Side-chain edits in a minibinder against a YdaT domain protein

The starting design was a 76-residue minibinder with two helices joined by a loop, lying against a mostly helical surface of a bacterial toxin YdaT domain-containing protein. All structures and binding effects described here were computed, and none should be taken as a laboratory result.

Target sequence: MINRNQPDPADKHDQIRAAVRAWSASLDNQDVVAGIIVEEWERQGGAGLDFPDDLSRKRQKLFRWLDSDTGYARENIRQLTPAILAVLPMEFRGRLIGQDCFMTRFAAMEKEISEAKQAVMLNAPKHQLVKEVREGIEHLLNMLPGDAVVQVLSGIAAIAPGVM

Starting binder: SLEEEYRRFAKEMRSKVFQTADNIYETLDEFEKSPDNSKELLQEILDGLDLMRSEVIYFSIETAKYIKELIEQARQ

A model of the two together, with the target as the first chain:
């Protein structure tokens, strides 16, 4: 019997909710997570989502949208999603299903590297070898930790060390 | 500080990974231009891929450790 609390793999809103809640649970602090997300959204030039200055009220607003199934809440989270993905730590990105899921990217990386090694070991035609090696390199580069996440976390730690 | 140590580490690791990728691209260009399938160039490609993979995995693991340390400090 499937537990209704588990995220629906086909529902991106559910997957974003699950990832953000796992992140906030790891910090035992929803305020910090909300602050990081809203700061990044504002840095990306976001407008139209009216966030109060109070951190606790930012948290309440964000998590209300995450937990709601209404079209309004889903649209607001969709607008925030680029900011959420930019700051979400790598270990929680694996809860996202579909495009750019960490586990999917990792599996693709391992597959491409294996294929590149096989092409070299089996003396494949040059054009195939070149293609497989380039694809392997591209997947490895896609696994690198993002600069934006590190900068946001370091900036928050420097400004409000107790909040982290 | 922990932040300064990580920023320096991350800068160094990105430089290493991109240099390793560039070395593989250079070897691949030499291989593509060669009239035959040089075993030495093929071995360099394999060694480069293994090194790059190890660097990316190491960078990812150390970044996860840094994030966990930040979380631990926030709980204190």
């Amino acid at each position: 019997m499937i537990n209704r609390n588990q995220p629906d793999p086909a529902d991106k809103h559910d997957q974003i909710r699950a990832a953000v809640r796992a992140w906030s649970a790891s910090l035992d602090n929803q305020d910090v997570v909300a602050g990081i997300i809203v700061e990044e959204w504002e840095r990306q030039g976001g407008a139209g989502l009216d966030f109060p200055d109070d951190l606790s009220r930012k948290r309440q607003k964000l998590f209300r949208w995450l937990d709601s199934d209404t079209g309004y809440a889903r649209e607001n989270i969709r607008q925030l999603t680029p900011a959420i993905l930019a700051v979400l730590p790598m270990e929680f990105r694996g809860r996202l299903i579909g495009q750019d899921c960490f586990m999917t990217r990792f599996a693709a990386m391992e597959k491409e590297i294996s294929e590149a090694k096989q092409a070299v070991m089996l003396n494949a035609p040059k054009h195939q070898l070149v293609k497989e090696v380039r694809e392997g390199i591209e997947h490895l580069l896609n696994m690198l930790p993002g600069d934006a996440v590190v900068q946001v976390l370091s900036g928050i730690a420097a400004i409000a060390p107790g909040v982290m | 500080s922990l932040e300064e140590e990580y920023r320096r580490f991350a800068k160094e690791m990105r430089s290493k990974v991109f240099q390793t990728a560039d070395n593989i691209y250079e070897t691949l260009d030499e291989f593509e231009k060669s009239p035959d399938n040089s075993k030495e160039l093929l071995q360099e490609i394999l060694d480069g891929l293994d090194l790059m993979r190890s660097e990316v995995i190491y960078f990812s693991i150390e970044t996860a450790k840094y994030i966990k340390e930040l979380i631990e400090q926030a709980r204190q």

The middle of the interface was hydrophobic, with binder F18, I24, L28, I45, M52 and V56 covering a strip formed by target V130, V133, I137, L140, L141 and L144. The binder's loop hydrogen-bonded to target N123 and K126. Below, target residues are always marked as such, and each step is compared with the incumbent, the best design up to that point.

Step 1 combined Y6F and M52W. Y6 had rested on target V150, and M52 had sat among target I137, L140 and L141. The pair was predicted to impair binding and was dropped. No reliable bound arrangement emerged, so there were no new contacts to inspect. Tryptophan may have been too bulky for the methionine's space, although losing the tyrosine hydroxyl could also have mattered.

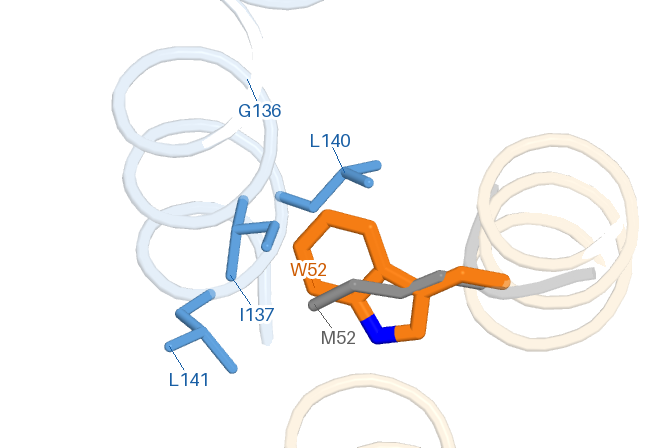
M52W laid onto the earlier pose beside target G136, I137, L140 and L141, with the old side chain gray, the new one orange and the target's residues blue. The close-ups each come from a single predicted structure, whose polar contacts are dashed; the description keeps to bonds found in a majority of the models.

Step 2 made the single edit M52Y, at the same site against target I137, L140 and L141. This too was predicted to impair binding, and again the binder could not be placed with confidence. Both results suggested that this hydrophobic patch accommodated a slim, flexible chain better than a rigid aromatic ring.

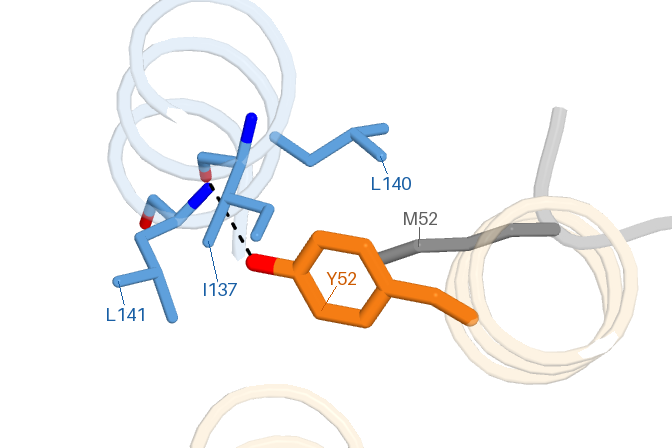
M52Y with target I137, L140 and L141.

Step 3 paired R14Y with V17M. R14 had formed a salt bridge with target D147 and a hydrogen bond to the backbone of target P145, while V17 had touched target L144. The prediction was impaired binding. Y14 kept the backbone bond and both new side chains reached target L144, but the binder shifted, separating N37 from target N123, V56 from target L144 and T63 from target P145. Crowding around target L144 was a plausible cause.

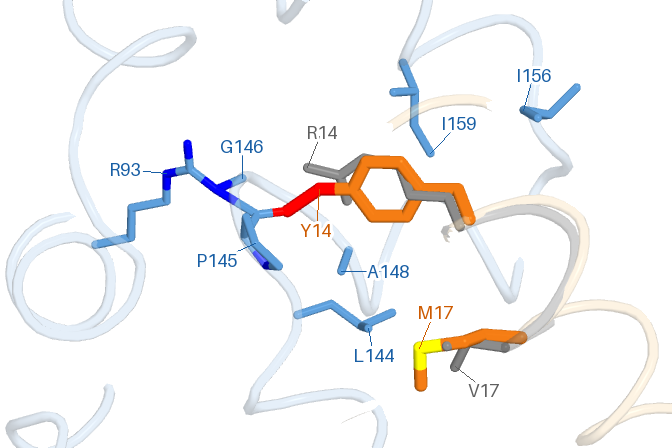
R14Y and V17M, with the old binder laid onto the new pose, near target residues including L144, P145, G146 and A148.

Step 4 tried S60A, where the serine had only grazed target M143 and P145. Predicted binding was essentially unchanged, so the starting design remained the incumbent. Alanine just brushed target P145 and was probably too short to bury much more surface.

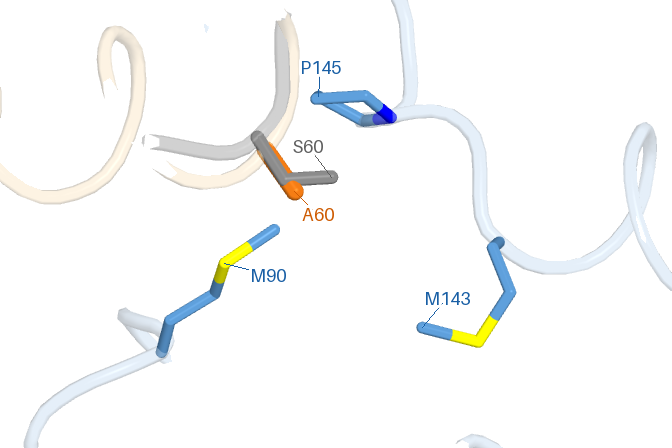
S60A with target M90, M143 and P145.

In step 5, Y25L replaced a tyrosine that lay against target I137. The edit was predicted to leave binding about the same. Leucine covered the same residue, suggesting that this contact did not require an aromatic ring.

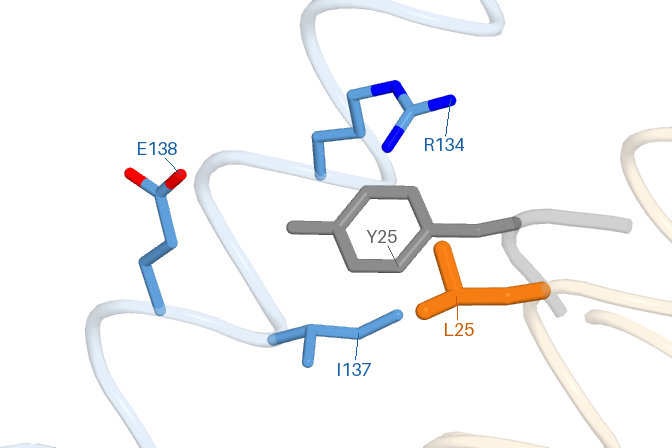
Y25L with target R134, I137 and E138.

Step 6 took R14Y alone, replacing the arginine that bonded to target P145 and D147. There was little change in predicted binding. Tyrosine leaned on target L144 and hydrogen-bonded to the backbone of target P145 and D147, perhaps offsetting the lost salt bridge. That pointed to V17M, alone or in combination with the tyrosine, as the trouble in step 3.

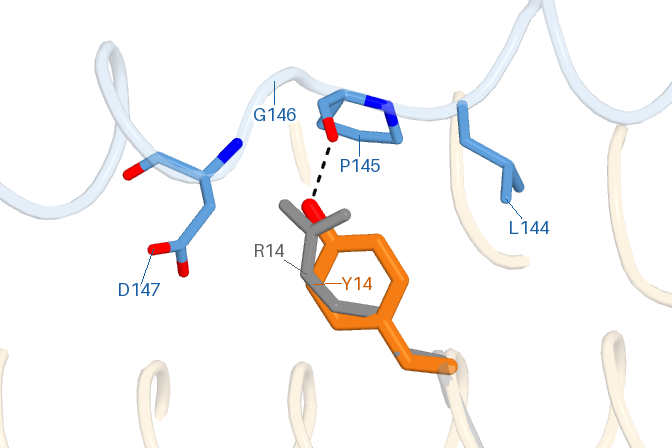
R14Y with target L144, P145, G146 and D147.

Step 7 brought together R53Y and I71K. R53 had made a salt bridge with target E110, and I71 had touched target L27. These edits were predicted to improve binding, and both entered the incumbent. Y53 lay against target M109, E110 and L140 and hydrogen-bonded to that glutamate, while K71 found no stable partner. Elsewhere, L46 gained target M121 and R75 lost its bond to target S26. The ring probably helped by burying hydrophobic surface while retaining a polar contact, but neither edit was tested alone.

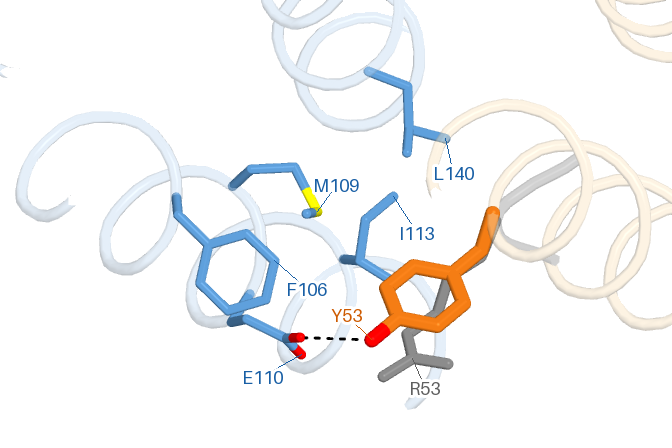
R53Y with target F106, M109, E110, I113 and L140.

Step 8 made the loop edit N37S, where asparagine had hydrogen-bonded to target N123. Binding was predicted to improve, and the serine was carried forward. It bonded to the same partner, while D36 lost its backbone bond to target K126 and L46 moved off target V120. These contacts did not explain the gain.

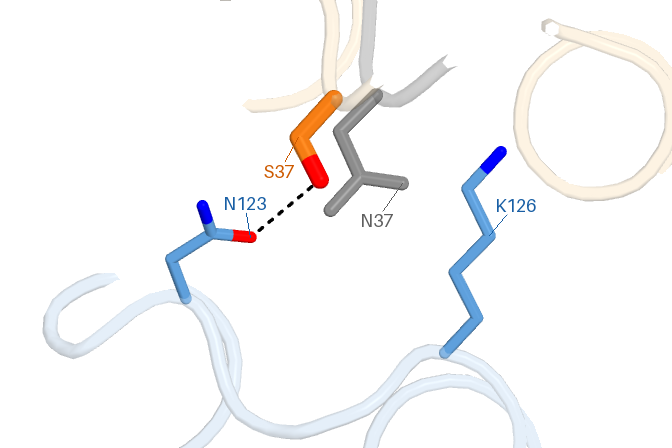
N37S with target N123 and K126.

Step 9 introduced E3Q near the start of the first helix, where glutamate had touched target S154. Predicted binding held about level, and the edit was not kept. Glutamine additionally reached target A157, and target L153 gained contacts with binder Y6 and Y66 while losing binder L70. These exchanges may simply have balanced out.

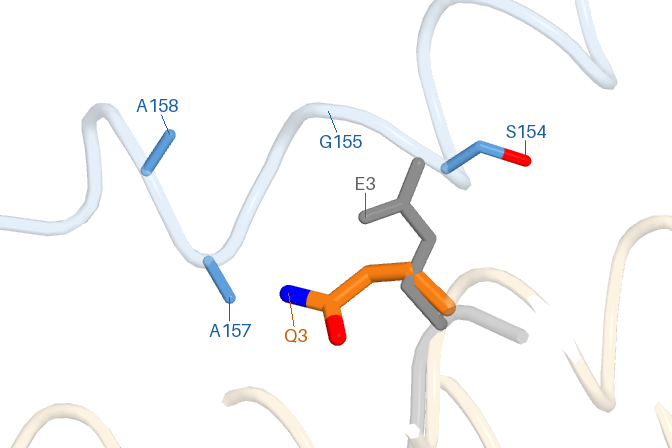
E3Q with target S154, G155, A157 and A158.

Step 10 combined R14P and S37L. In the incumbent, R14 hydrogen-bonded to the backbone of target P145, and S37 to target N123. Together the edits were predicted to impair binding. Neither replacement held a steady contact, consistent with side chains unable to form hydrogen bonds. Proline may also have distorted the first helix, though the two effects could not be separated.

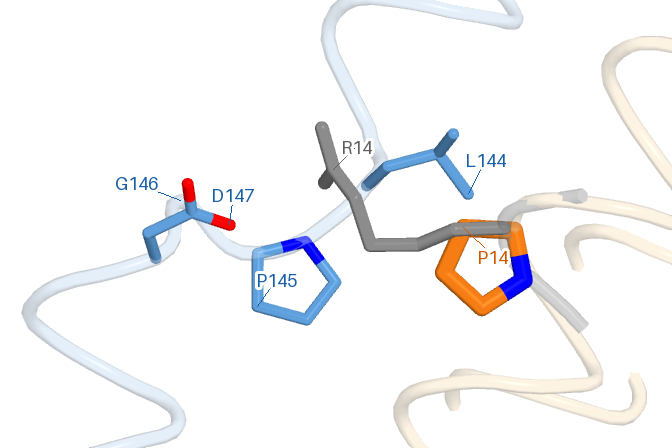
R14P with target L144, P145, G146 and D147.

Step 11 edited the second helix with L46A and V56L. L46 had lain against target K117 and M121, and V56 against target L140 and M143. This variant was predicted to impair binding severely. A46 scarcely reached target V120, while L56 met target M109, L140 and L144. The binder shifted, parting S37 from target N123 and L49 from target V133. Removing bulk at one point and adding it at another may have unseated the helix, but neither edit could be blamed individually.

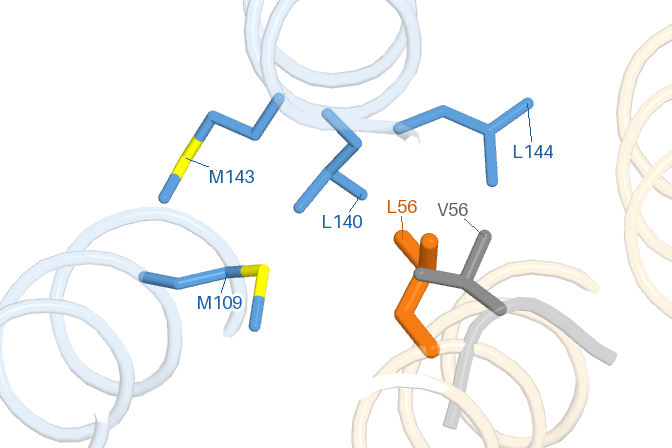
V56L with target M109, L140, M143 and L144.

Step 12 placed S34V and D36Y in the loop. The backbone of S34 had bonded to target K126, which D36 only skimmed. The predicted effect on binding was negligible. Both new residues bonded to target K126 through their backbones, which may explain why side-chain identity mattered little. New hydrogen bonds from E3 and R7 to target S154 brought no evident benefit either.

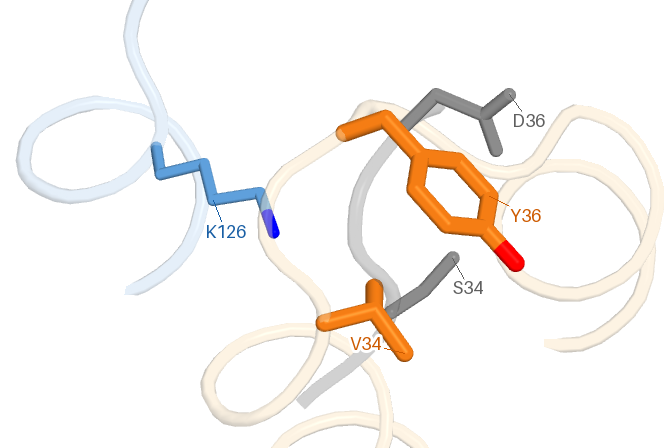
S34V and D36Y with target K126.

Step 13 tried S60L, at a serine that now made only glancing contact with target F102 and M143. The edit was predicted to improve binding and joined the incumbent. Leucine settled against target M143 and P145, while V56 gave up its contact with that methionine. Given the neutral result with alanine, the likely advantage was a nonpolar side chain long enough to span the gap.

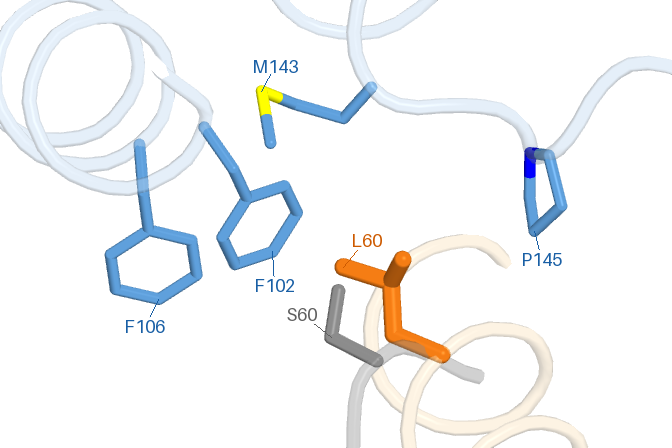
S60L with target F102, F106, M143 and P145.

Step 14 added two charges through Y25E and L42K. Y25 had covered target I137, and L42 had touched target V120 and N123. Binding was predicted to stay much the same, so the incumbent stood. E25 formed a salt bridge with target R134, while K42 stayed on target V120 and hydrogen-bonded to target N123. The polar contacts may have done no more than repay lost packing and the cost of shedding water.

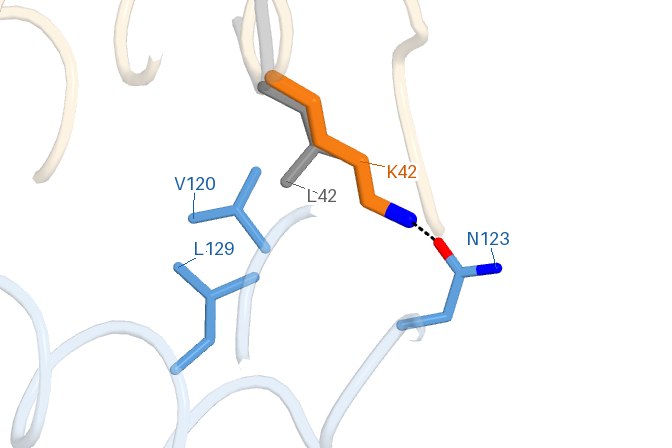
L42K with target V120, N123 and L129.

Step 15 paired Y53F with F59R. Y53 had touched target M109, E110, I113 and L140, hydrogen-bonding to the glutamate, and F59 had covered target L144 and P145. The combination was predicted to impair binding. F53 retained only target M109 and L140, R59 hardly engaged its predecessor's partners, and V56 lost target L144. The missing hydroxyl, the charge beside a nonpolar patch, or both could have been responsible.

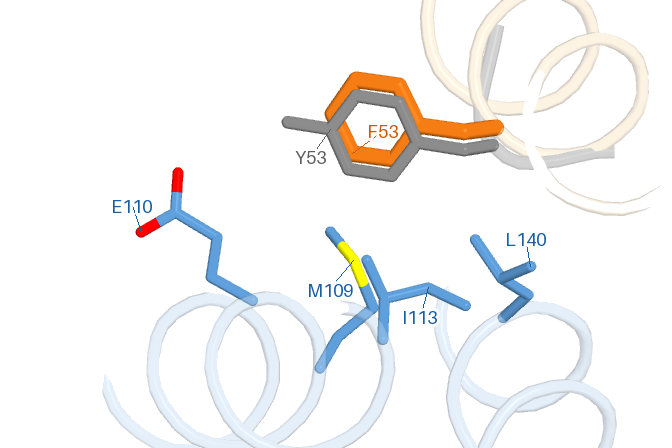
Y53F with target M109, E110, I113 and L140.

In step 16, E32K reversed the charge of a residue resting on target V130. This made no appreciable difference to predicted binding. Lysine kept the contact, presumably through its methylene groups, and came near the similarly charged target R134 without an evident penalty.

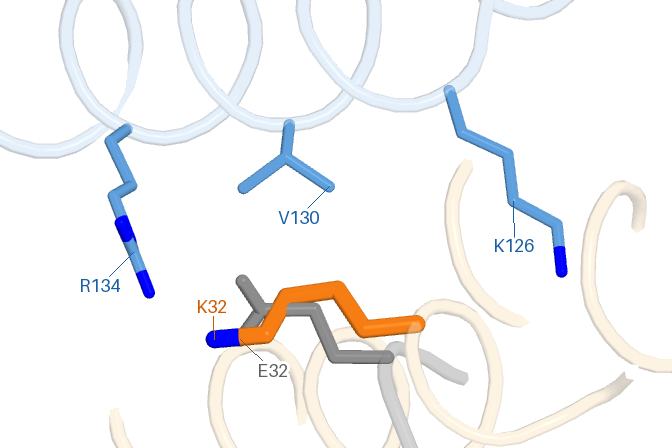
E32K with target K126, V130 and R134.

Step 17 tried L60I, where leucine had sat against target M143 and P145. The two versions were predicted to bind about equally, and leucine stayed. Isoleucine reached the same pair, suggesting that hydrophobic bulk mattered more here than the position of the branch.

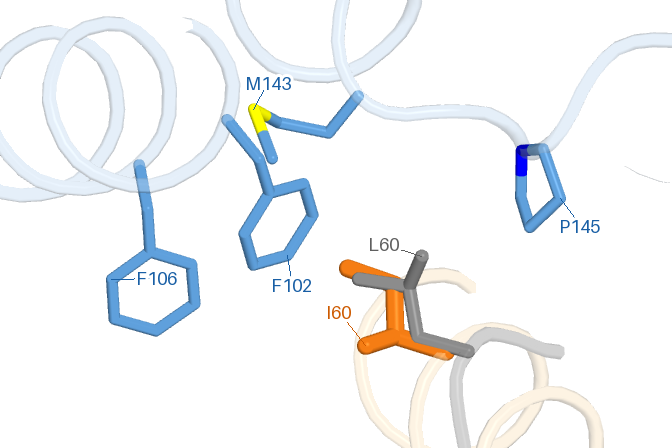
L60I with target F102, F106, M143 and P145.

The best design overall was the incumbent from step 13, carrying N37S, R53Y, S60L and I71K. It was predicted to bind far better than the start, and its interface was modelled with confidence.

Final binder: SLEEEYRRFAKEMRSKVFQTADNIYETLDEFEKSPDSSKELLQEILDGLDLMYSEVIYFLIETAKYIKELKEQARQ

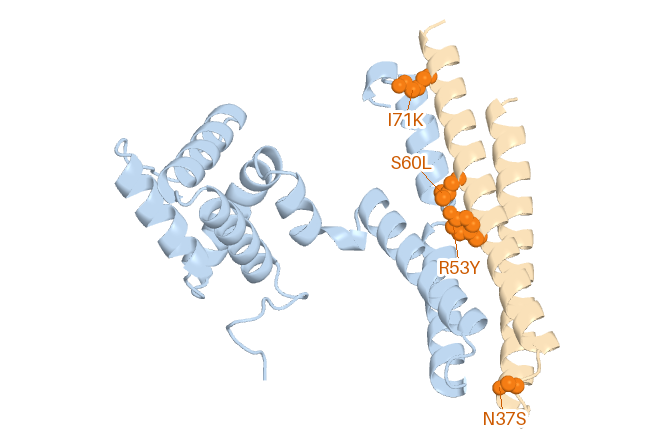
The final complex, with the target pale blue, the binder pale orange and the side chains that differ from the start as orange spheres.

The predictions favored a closely fitted hydrophobic face. Binder F18, I24, L28, I45, L49, M52 and V56 covered the strip from target V130 to L144, with L46 on target K117 and M121 and F59 on target L144 and P145. The best designs had flexible methionine at 52, tyrosine at 53 for both packing and a hydrogen bond, leucine or isoleucine at 60, and serine at 37. Around that face, the final model had a hydrogen-bond donor at 14, backbone bonds to target K126, and salt bridges from D29 to target R134 and D50 to target K117. Binder positions 3, 25, 32, 34, 36 and 42 tolerated the replacements tried.

The predictions argued against large aromatic rings at 52 and, most strongly, against shrinking L46 while enlarging V56. They also disfavored R14Y with V17M, R14P with S37L, and Y53F with F59R, with each warning applying to the pair as tested.